# Tuning a nanobody against a fungal glutaredoxin-like protein

The target is a glutaredoxin-like protein from Agaricomycotina.

Target sequence, possibly a single domain: MCRAARLPRLTLYTGPFCSLCDTAKAELAKVQLQSPFHLTLVDIHAPGAEHEKWRRLYQYDIPVLHLEGRRVMKHRVEGERLVQKLDEWRRAWEAGEVREAEVGGGVEVPEGEKKK

Starting nanobody, numbered sequentially along the chain: QVQLVESGGGLVQPGRSLRLSCAASGYTIENEAMAWYRQAPGKQRELVASINFIGDTKYADSVKGRFTISRDNGKNTVYLQMNSLKPEDTAVYYCNVRGTEYWGQGTQVTVSS

Modelled complex:
Amino acid sequence: MCRAARLPRLTLYTGPFCSLCDTAKAELAKVQLQSPFHLTLVDIHAPGAEHEKWRRLYQYDIPVLHLEGRRVMKHRVEGERLVQKLDEWRRAWEAGEVREAEVGGGVEVPEGEKKK
Amino acid sequence: QVQLVESGGGLVQPGRSLRLSCAASGYTIENEAMAWYRQAPGKQRELVASINFIGDTKYADSVKGRFTISRDNGKNTVYLQMNSLKPEDTAVYYCNVRGTEYWGQGTQVTVSS
């Protein structure tokens, strides 16, 4: 059984004056030409209670990348690995192996996303 | 309701230029990869050009140096400038939000003497 394709959703948590964040954006841009995704950019230093939460959580870790609400990378974006994660997610989504309720706010999957 | 509307196609002589536009509504394209595809009669639809969220581009070999994809996020619109047109460029051209089922209706480009 196949589910209709849906664009995977990435969120990149960033801040101003962050050279690692600029490098991550460039890497995401290269990946986007190869493997499409929807992107949300979040400035953790913007005003607002939601941004204060992300600032407290990630201010020493930016850039931080989430795929469908789950953190998959921090400090940098590894392009080849990201393409693999996007492909894996697409295959699982189309196969009905990913429930919609799990995406966007789900539990972290510790495989490959954890730091080494 | 997501709509992509292509325009700017037509009948032109070889060596001339056309500029295609794709206006999106119901969907903000600012952070999306966008693409132009084309389909000639009896052939499979093929990727012509794509553009990522920061403006980097990729082209099919058959159009490199002649076609330029660009975007204007303020108008929620993607363009394809087609220079030095050849009869082989004759096709229906489609705009697409890459990785999605969002396609335009297509605009015909015919390059003929």

All structures and binding outcomes here come from computation, and none is measured.

## 1. Y27H

The binder's Y27, in CDR1, only grazes the target's L7 and H38. What is the call on Y27H: keep, cut, or indifferent?

Prediction: keep; modelled binding improves, and this mutant becomes the current lead. H27 makes no steady target contact, and the binder's K58 slips off the target's L33, so the contacts do not explain the gain.

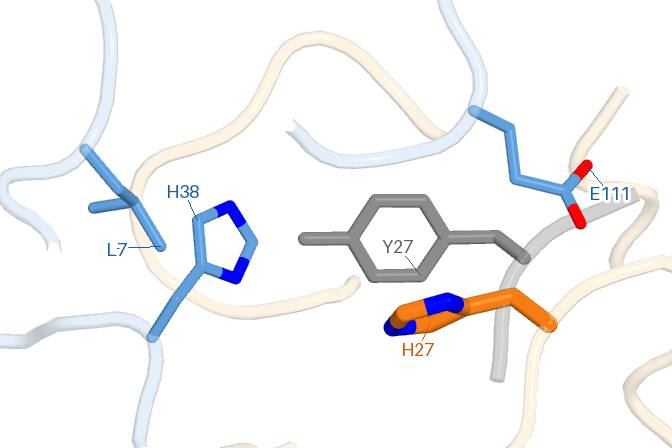
Y27H near target L7, H38 and E111, with the old side chain gray, the new one orange and target residues blue. Throughout, dashed lines are the polar contacts of just the one model drawn; the text counts only contacts that most of the models share.

## 2. D56Y

In CDR2, the binder's D56 brushes A29 and L33 on the target's helix. Would ordering D56Y be expected to give a better binder than the current lead?

Prediction: no, a far worse one. The mutant has no reliable placement on the target. A bulky ring may not fit here, though no contacts are available to confirm that.

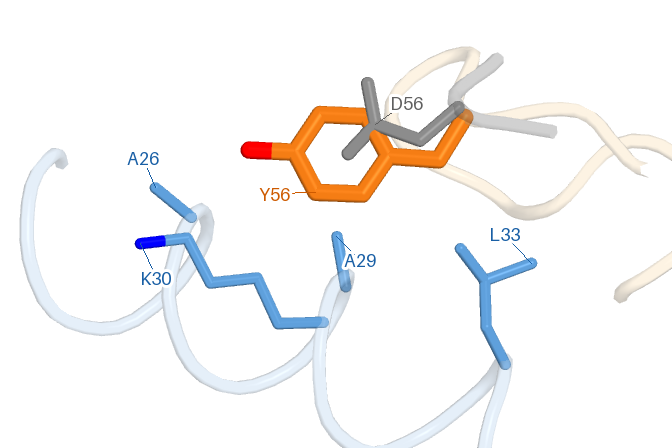
D56Y beside target A26, A29, K30 and L33.

## 3. N52G

The binder's N52, in CDR2, hydrogen-bonds to the backbone of target A29 and rests against A29, Q32 and L33. Would N52G outcompete the current lead for the target?

Prediction: no, it would plausibly lose by a wide margin. No convincing complex emerges. Glycine has no side chain to bond or pack with, which probably removes an anchor on the helix.

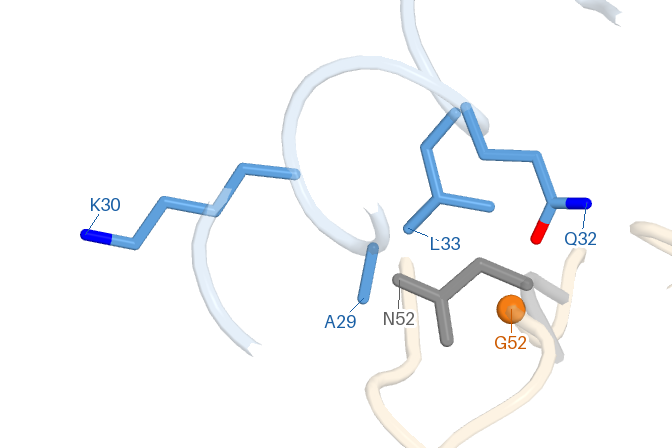
N52G with target A29, K30, Q32 and L33.

## 4. A33H

The binder's small A33, in CDR1, sits against target Q32. Is the A33H mutant predicted to be a stronger binder than the current lead, or a weaker one?

Prediction: a weaker one. H33 meets target L33 instead. The binder's H27 gains contact with target H38, and its I54 with K25 and A26, but its N52 loses the bond to A29 and the packing against Q32 and L33. The larger ring seems to dislodge that anchor.

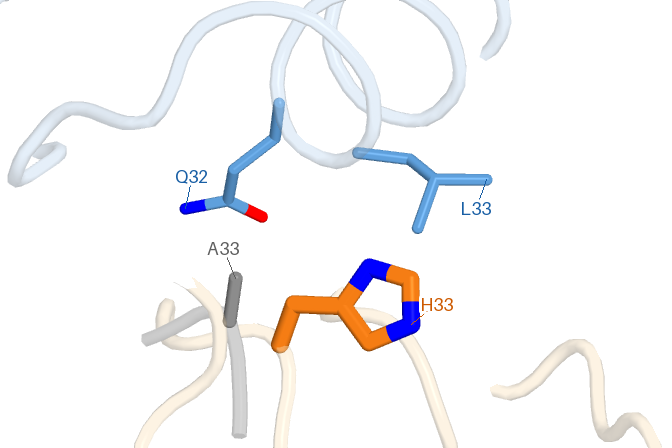
A33H facing target Q32 and L33.

## 5. E32W

The binder's E32, in CDR1, hydrogen-bonds to H38 on a target strand. Does E32W sacrifice predicted binding strength?

Prediction: yes, strength is sacrificed. W32 leans on H38 without the hydrogen bond, and the binder's R98 leaves target P36. Ring packing appears to be a poor substitute for a carboxylate that can pair with histidine.

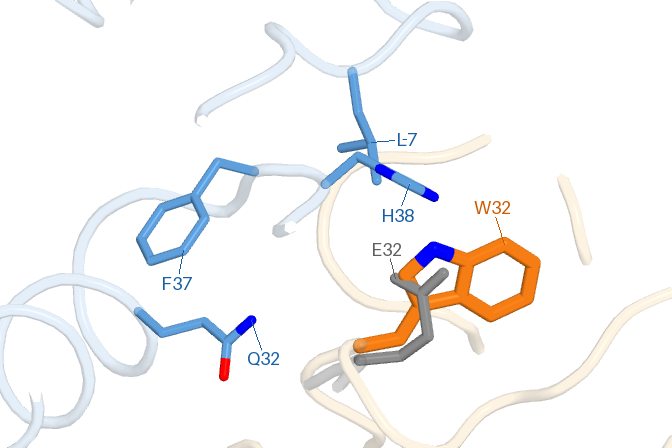
E32W among target L7, Q32, F37 and H38.

## 6. R98Y

In CDR3, the binder's R98 lies against P36 in a target loop. Should we keep R98Y, cut it, or be indifferent?

Prediction: keep; computed binding improves greatly, and the current lead now carries Y27H/R98Y. Y98 holds on to P36 and also reaches target L33. A flat aromatic ring probably covers these nonpolar side chains better than a flexible, charged arginine does.

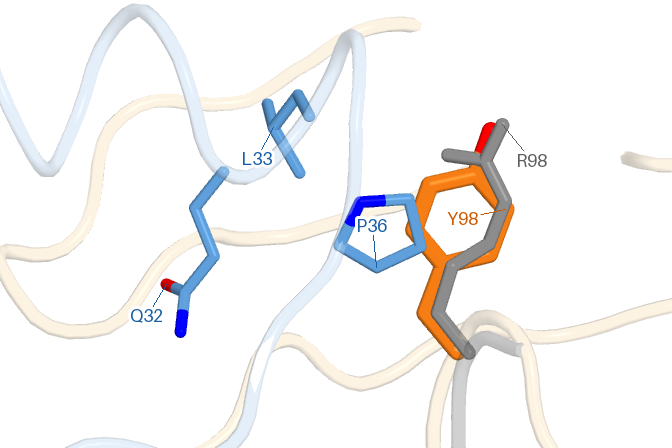
R98Y next to target Q32, L33 and P36.

## 7. G99R

The binder's G99, also in CDR3, has only glancing contact with target L7 and P36. Would ordering G99R buy better predicted binding?

Prediction: no, about the same. R99 settles against P36, but the added contact brings no clear benefit, so the current lead keeps its glycine.

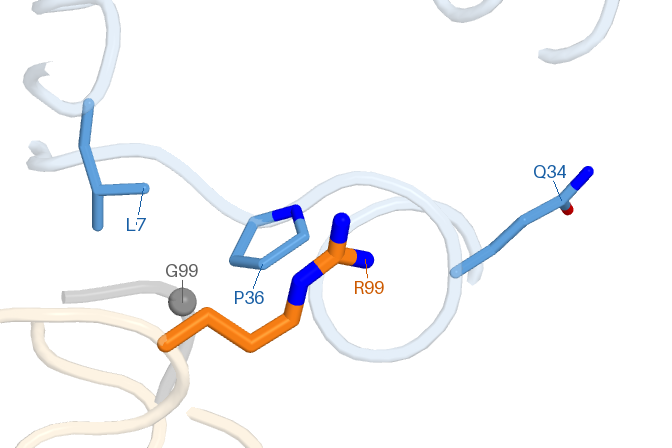
G99R near target L7, Q34 and P36.

## 8. F53I

The binder's F53, in CDR2, nestles among target K25, L28, A29, Q32 and L39, while its backbone hydrogen-bonds to Q32. Would F53I be expected to outcompete the current lead?

Prediction: no, it would plausibly lose badly. The model finds no dependable binding position. Isoleucine is hydrophobic too, but its shorter, branched shape probably cannot fill the space between helix and strand.

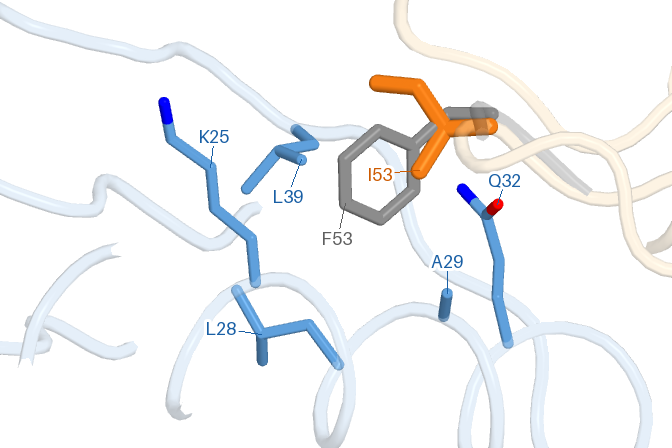
F53I laid onto the earlier design's pose, with target K25, L28, A29, Q32 and L39.

## 9. I51L

The binder's I51, in CDR2, just skims target L33. Which better describes I51L in the model: a stronger binder or a weaker one?

Prediction: neither; it binds about equally, and the swap is not carried forward. L51 skims L33 in the same way, suggesting that this marginal contact accepts either shape.

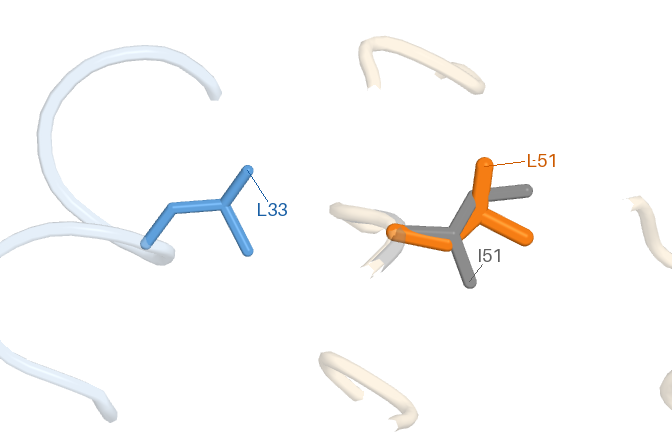
I51L alongside target L33.

## 10. F53Y

The binder's F53 spans the target's helix, from K25 to Q32, and L39 on the strand. Does adding a hydroxyl with F53Y cost predicted strength?

Prediction: yes, it does. Y53 keeps most of the contacts but trades packing against K25 for a hydrogen bond to its backbone. That bond may not repay the cost of putting a polar group in a largely nonpolar site.

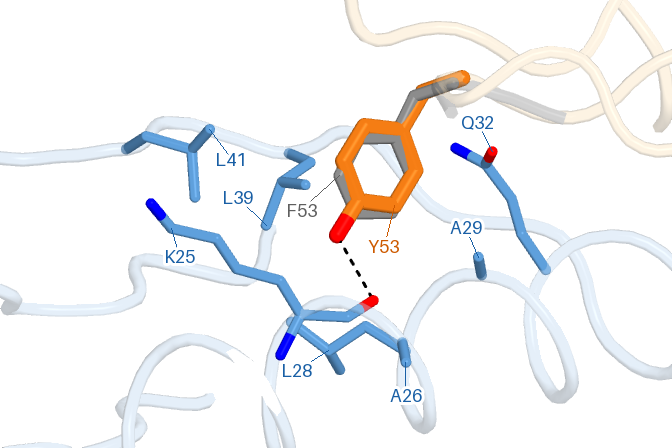
F53Y amid target K25, A26, L28, A29, Q32, L39 and L41.

## 11. F53L

The current lead still has F53 against target K25, L28, A29, Q32 and L39. What is the verdict on F53L: keep, cut, or indifferent?

Prediction: cut; modelled binding worsens. L53 retains those partners and adds target F37, yet the binder's N31 loses its hydrogen bond to the L39 backbone. Leucine may fill the site differently enough to shift the neighbouring loop.

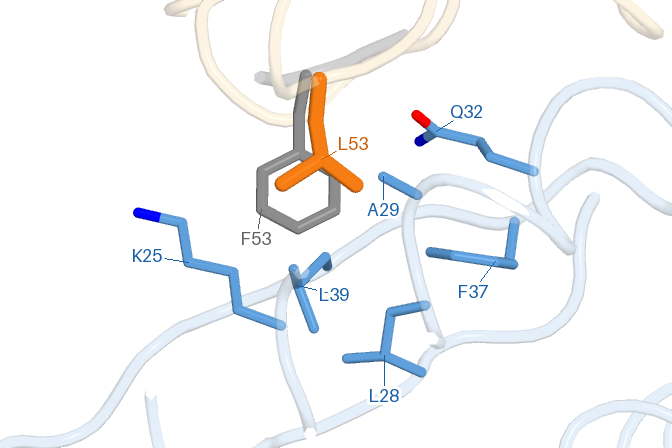
F53L with target K25, L28, A29, Q32, F37 and L39.

## 12. N31D

The binder's N31, in CDR1, packs against target L39 and hydrogen-bonds to its backbone, while its own backbone bonds to target Q32. Is N31D worth ordering for better predicted binding?

Prediction: no, it is a much worse binder. D31 keeps the packing and the Q32 bond but loses the bond to L39. Asparagine's amide can donate a hydrogen bond and aspartate's carboxylate cannot, which is the likely cause.

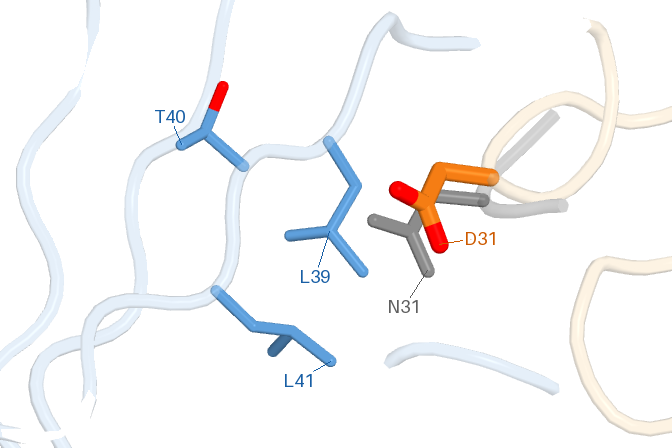
N31D beside target L39, T40 and L41.

## 13. G99S

The binder's G99 sits at the fringe of target L7 and P36. Would G99S beat the current lead in a modelled contest for the target?

Prediction: no, it would plausibly fall far behind. S99 only grazes L7. The binder also loses the N31 bond to target L39, the Y98 contact with L33 and the T100 contact with L7. The interface seems to shift, but size alone cannot be why, since arginine is tolerated.

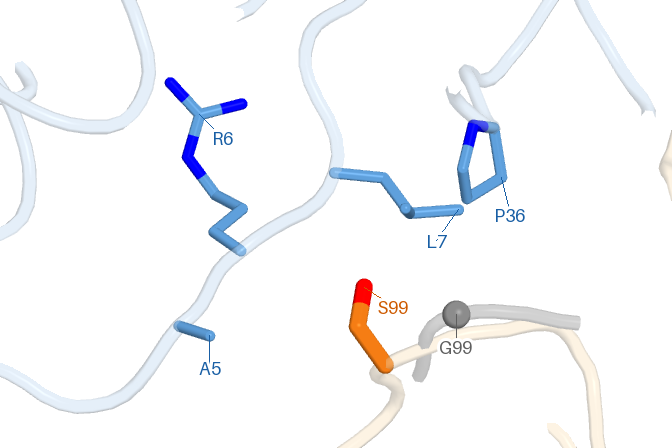
G99S near target A5, R6, L7 and P36.

## 14. N52L

The binder's N52 combines a hydrogen bond to the target's A29 backbone with packing against A29, Q32 and L33. Should we expect N52L to bind more strongly or more weakly?

Prediction: much more weakly. L52 touches A29 and L33 but cannot make the bond, and binder positions 33, 52 and 53 all lose hold of target Q32. New contacts from binder H27 to H38 and from N31 to L41 do not compensate. Together with N52G, this suggests that the amide matters, beyond simple bulk.

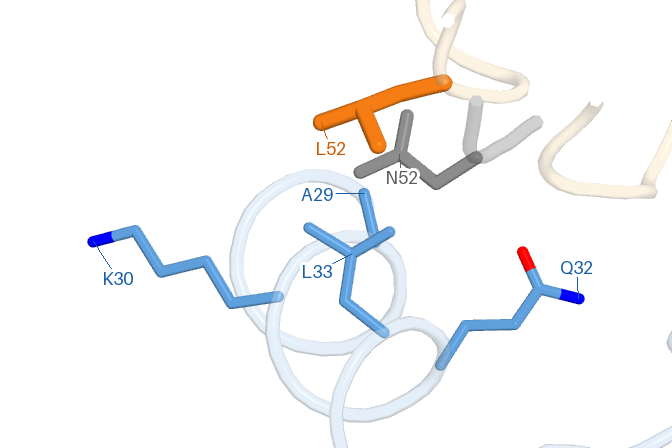
N52L facing target A29, K30, Q32 and L33.

## 15. F53G

The ring of the binder's F53 lies between the target's helix and L39. Does removing it with F53G give up predicted strength?

Prediction: yes, a great deal. The mutant has no trustworthy bound arrangement, presumably because glycine leaves the site empty. Isoleucine, tyrosine, leucine and glycine all fall short of phenylalanine.

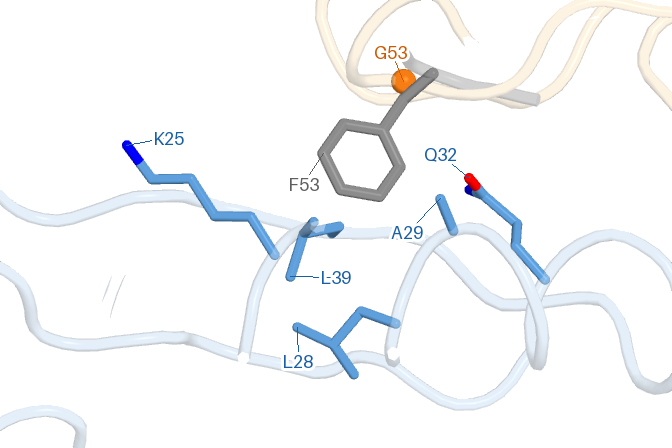
F53G among target K25, L28, A29, Q32 and L39.

## 16. G99D

With no side chain, the binder's G99 hardly reaches target L7 and P36. Is G99D one to keep, cut, or shrug at?

Prediction: shrug; computed binding is essentially flat, and glycine stays. D99 rests on P36, and the binder's N31 picks up target L41. Either charge appears acceptable here. Both tolerated swaps reach P36 while serine does not, although that may not be the cause of the difference.

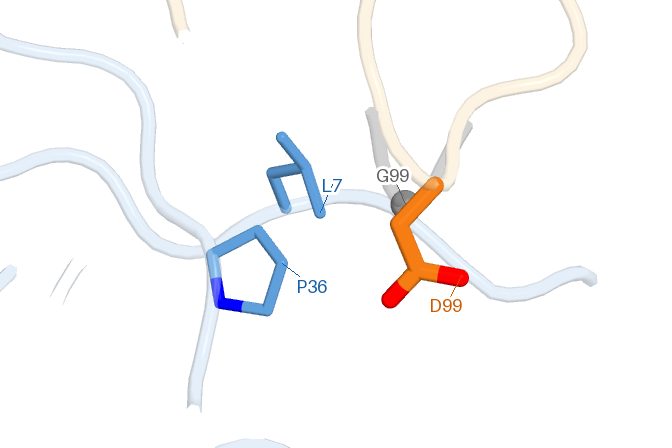
G99D next to target L7 and P36.

## 17. E32G

The binder's E32 both hydrogen-bonds to target H38 and packs against it. Would an order for E32G be expected to deliver a better binder?

Prediction: no, a far worse one. G32 lets go of H38 and only brushes target Q32 and F37, and a new backbone-to-backbone bond between binder N31 and target L39 does not rescue it. Tryptophan at least retains the packing, so glutamate's bond and its packing probably both count.

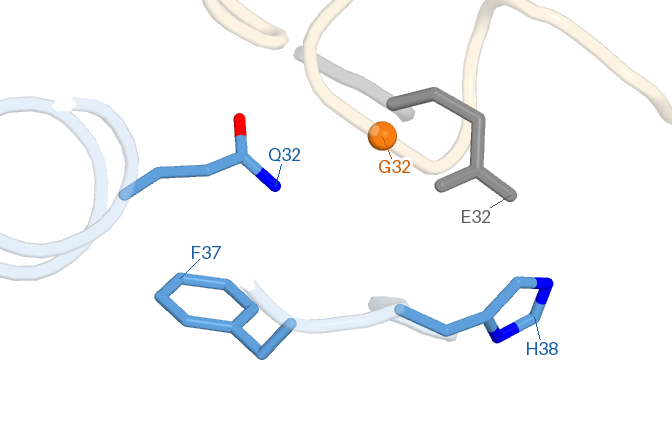
E32G with target Q32, F37 and H38.

## 18. D56P

The binder's D56 makes only faint contact with target A29 and L33. Would D56P be predicted to outcompete the current lead?

Prediction: no, it would plausibly lose heavily. P56 still grazes L33, and the binder's I54 gains target K25, which leaves the drop unexplained. Since tyrosine also fares badly, aspartate may help shape CDR2.

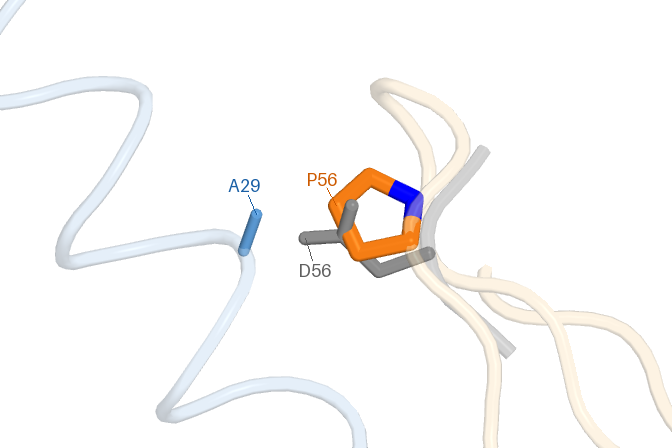
D56P near target A29.

## 19. T100S

In CDR3, the binder's T100 rests on L7 in a target loop. Does the model make T100S a stronger binder than the current lead, or a weaker one?

Prediction: a stronger binder, and the swap is carried forward. S100 still rests on L7 with one methyl group fewer. It may fit more easily, but the contacts show no clear reason.

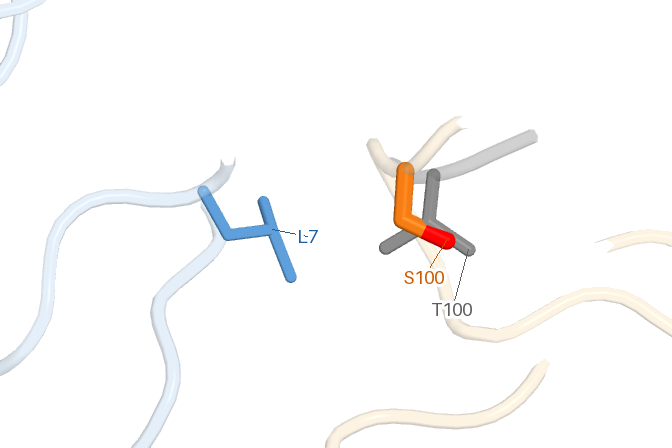
T100S against target L7.

## What this target wants

The best design overall is Y27H/R98Y/T100S, with a confidently modelled interface and far better predicted binding than the start.

Final sequence: QVQLVESGGGLVQPGRSLRLSCAASGHTIENEAMAWYRQAPGKQRELVASINFIGDTKYADSVKGRFTISRDNGKNTVYLQMNSLKPEDTAVYYCNVYGSEYWGQGTQVTVSS

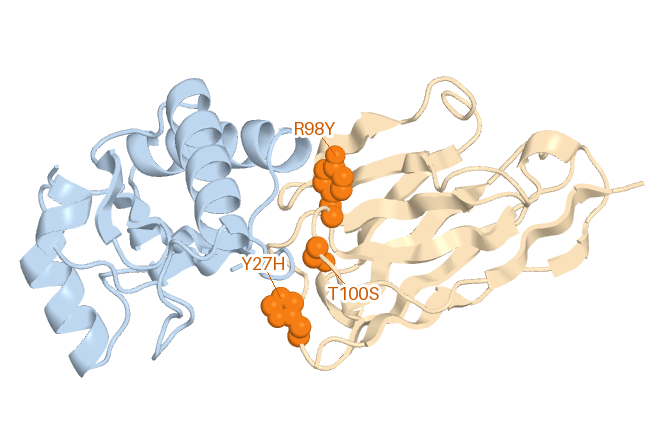
The final complex, with the target pale blue, the binder pale orange and the side chains changed from the start as orange spheres.

The predictions favor a binder that grips the target's helix from K25 to L33 together with the strand at H38 and L39. On the binder, that means phenylalanine at 53 between helix and strand, asparagines at 31 and 52 bonding to the target's L39 and A29 backbones, glutamate at 32 pairing with H38, and a small alanine at 33 against Q32. Binder I54 and K58 add packing against the helix, though neither is varied here.

The largest predicted gain comes from tyrosine at binder position 98, covering the target's nonpolar L33 and P36. Histidine at 27 and serine at 100 are also favored, for less clear reasons. Position 51 tolerates leucine, and 99 tolerates arginine or aspartate.

The predictions argue against replacing the hydrogen-bonding side chains at binder positions 31, 32 and 52, enlarging 33 or reshaping the ring at 53. They also disfavor serine at 99 and tyrosine or proline at 56, even though the original residues there scarcely contact the target.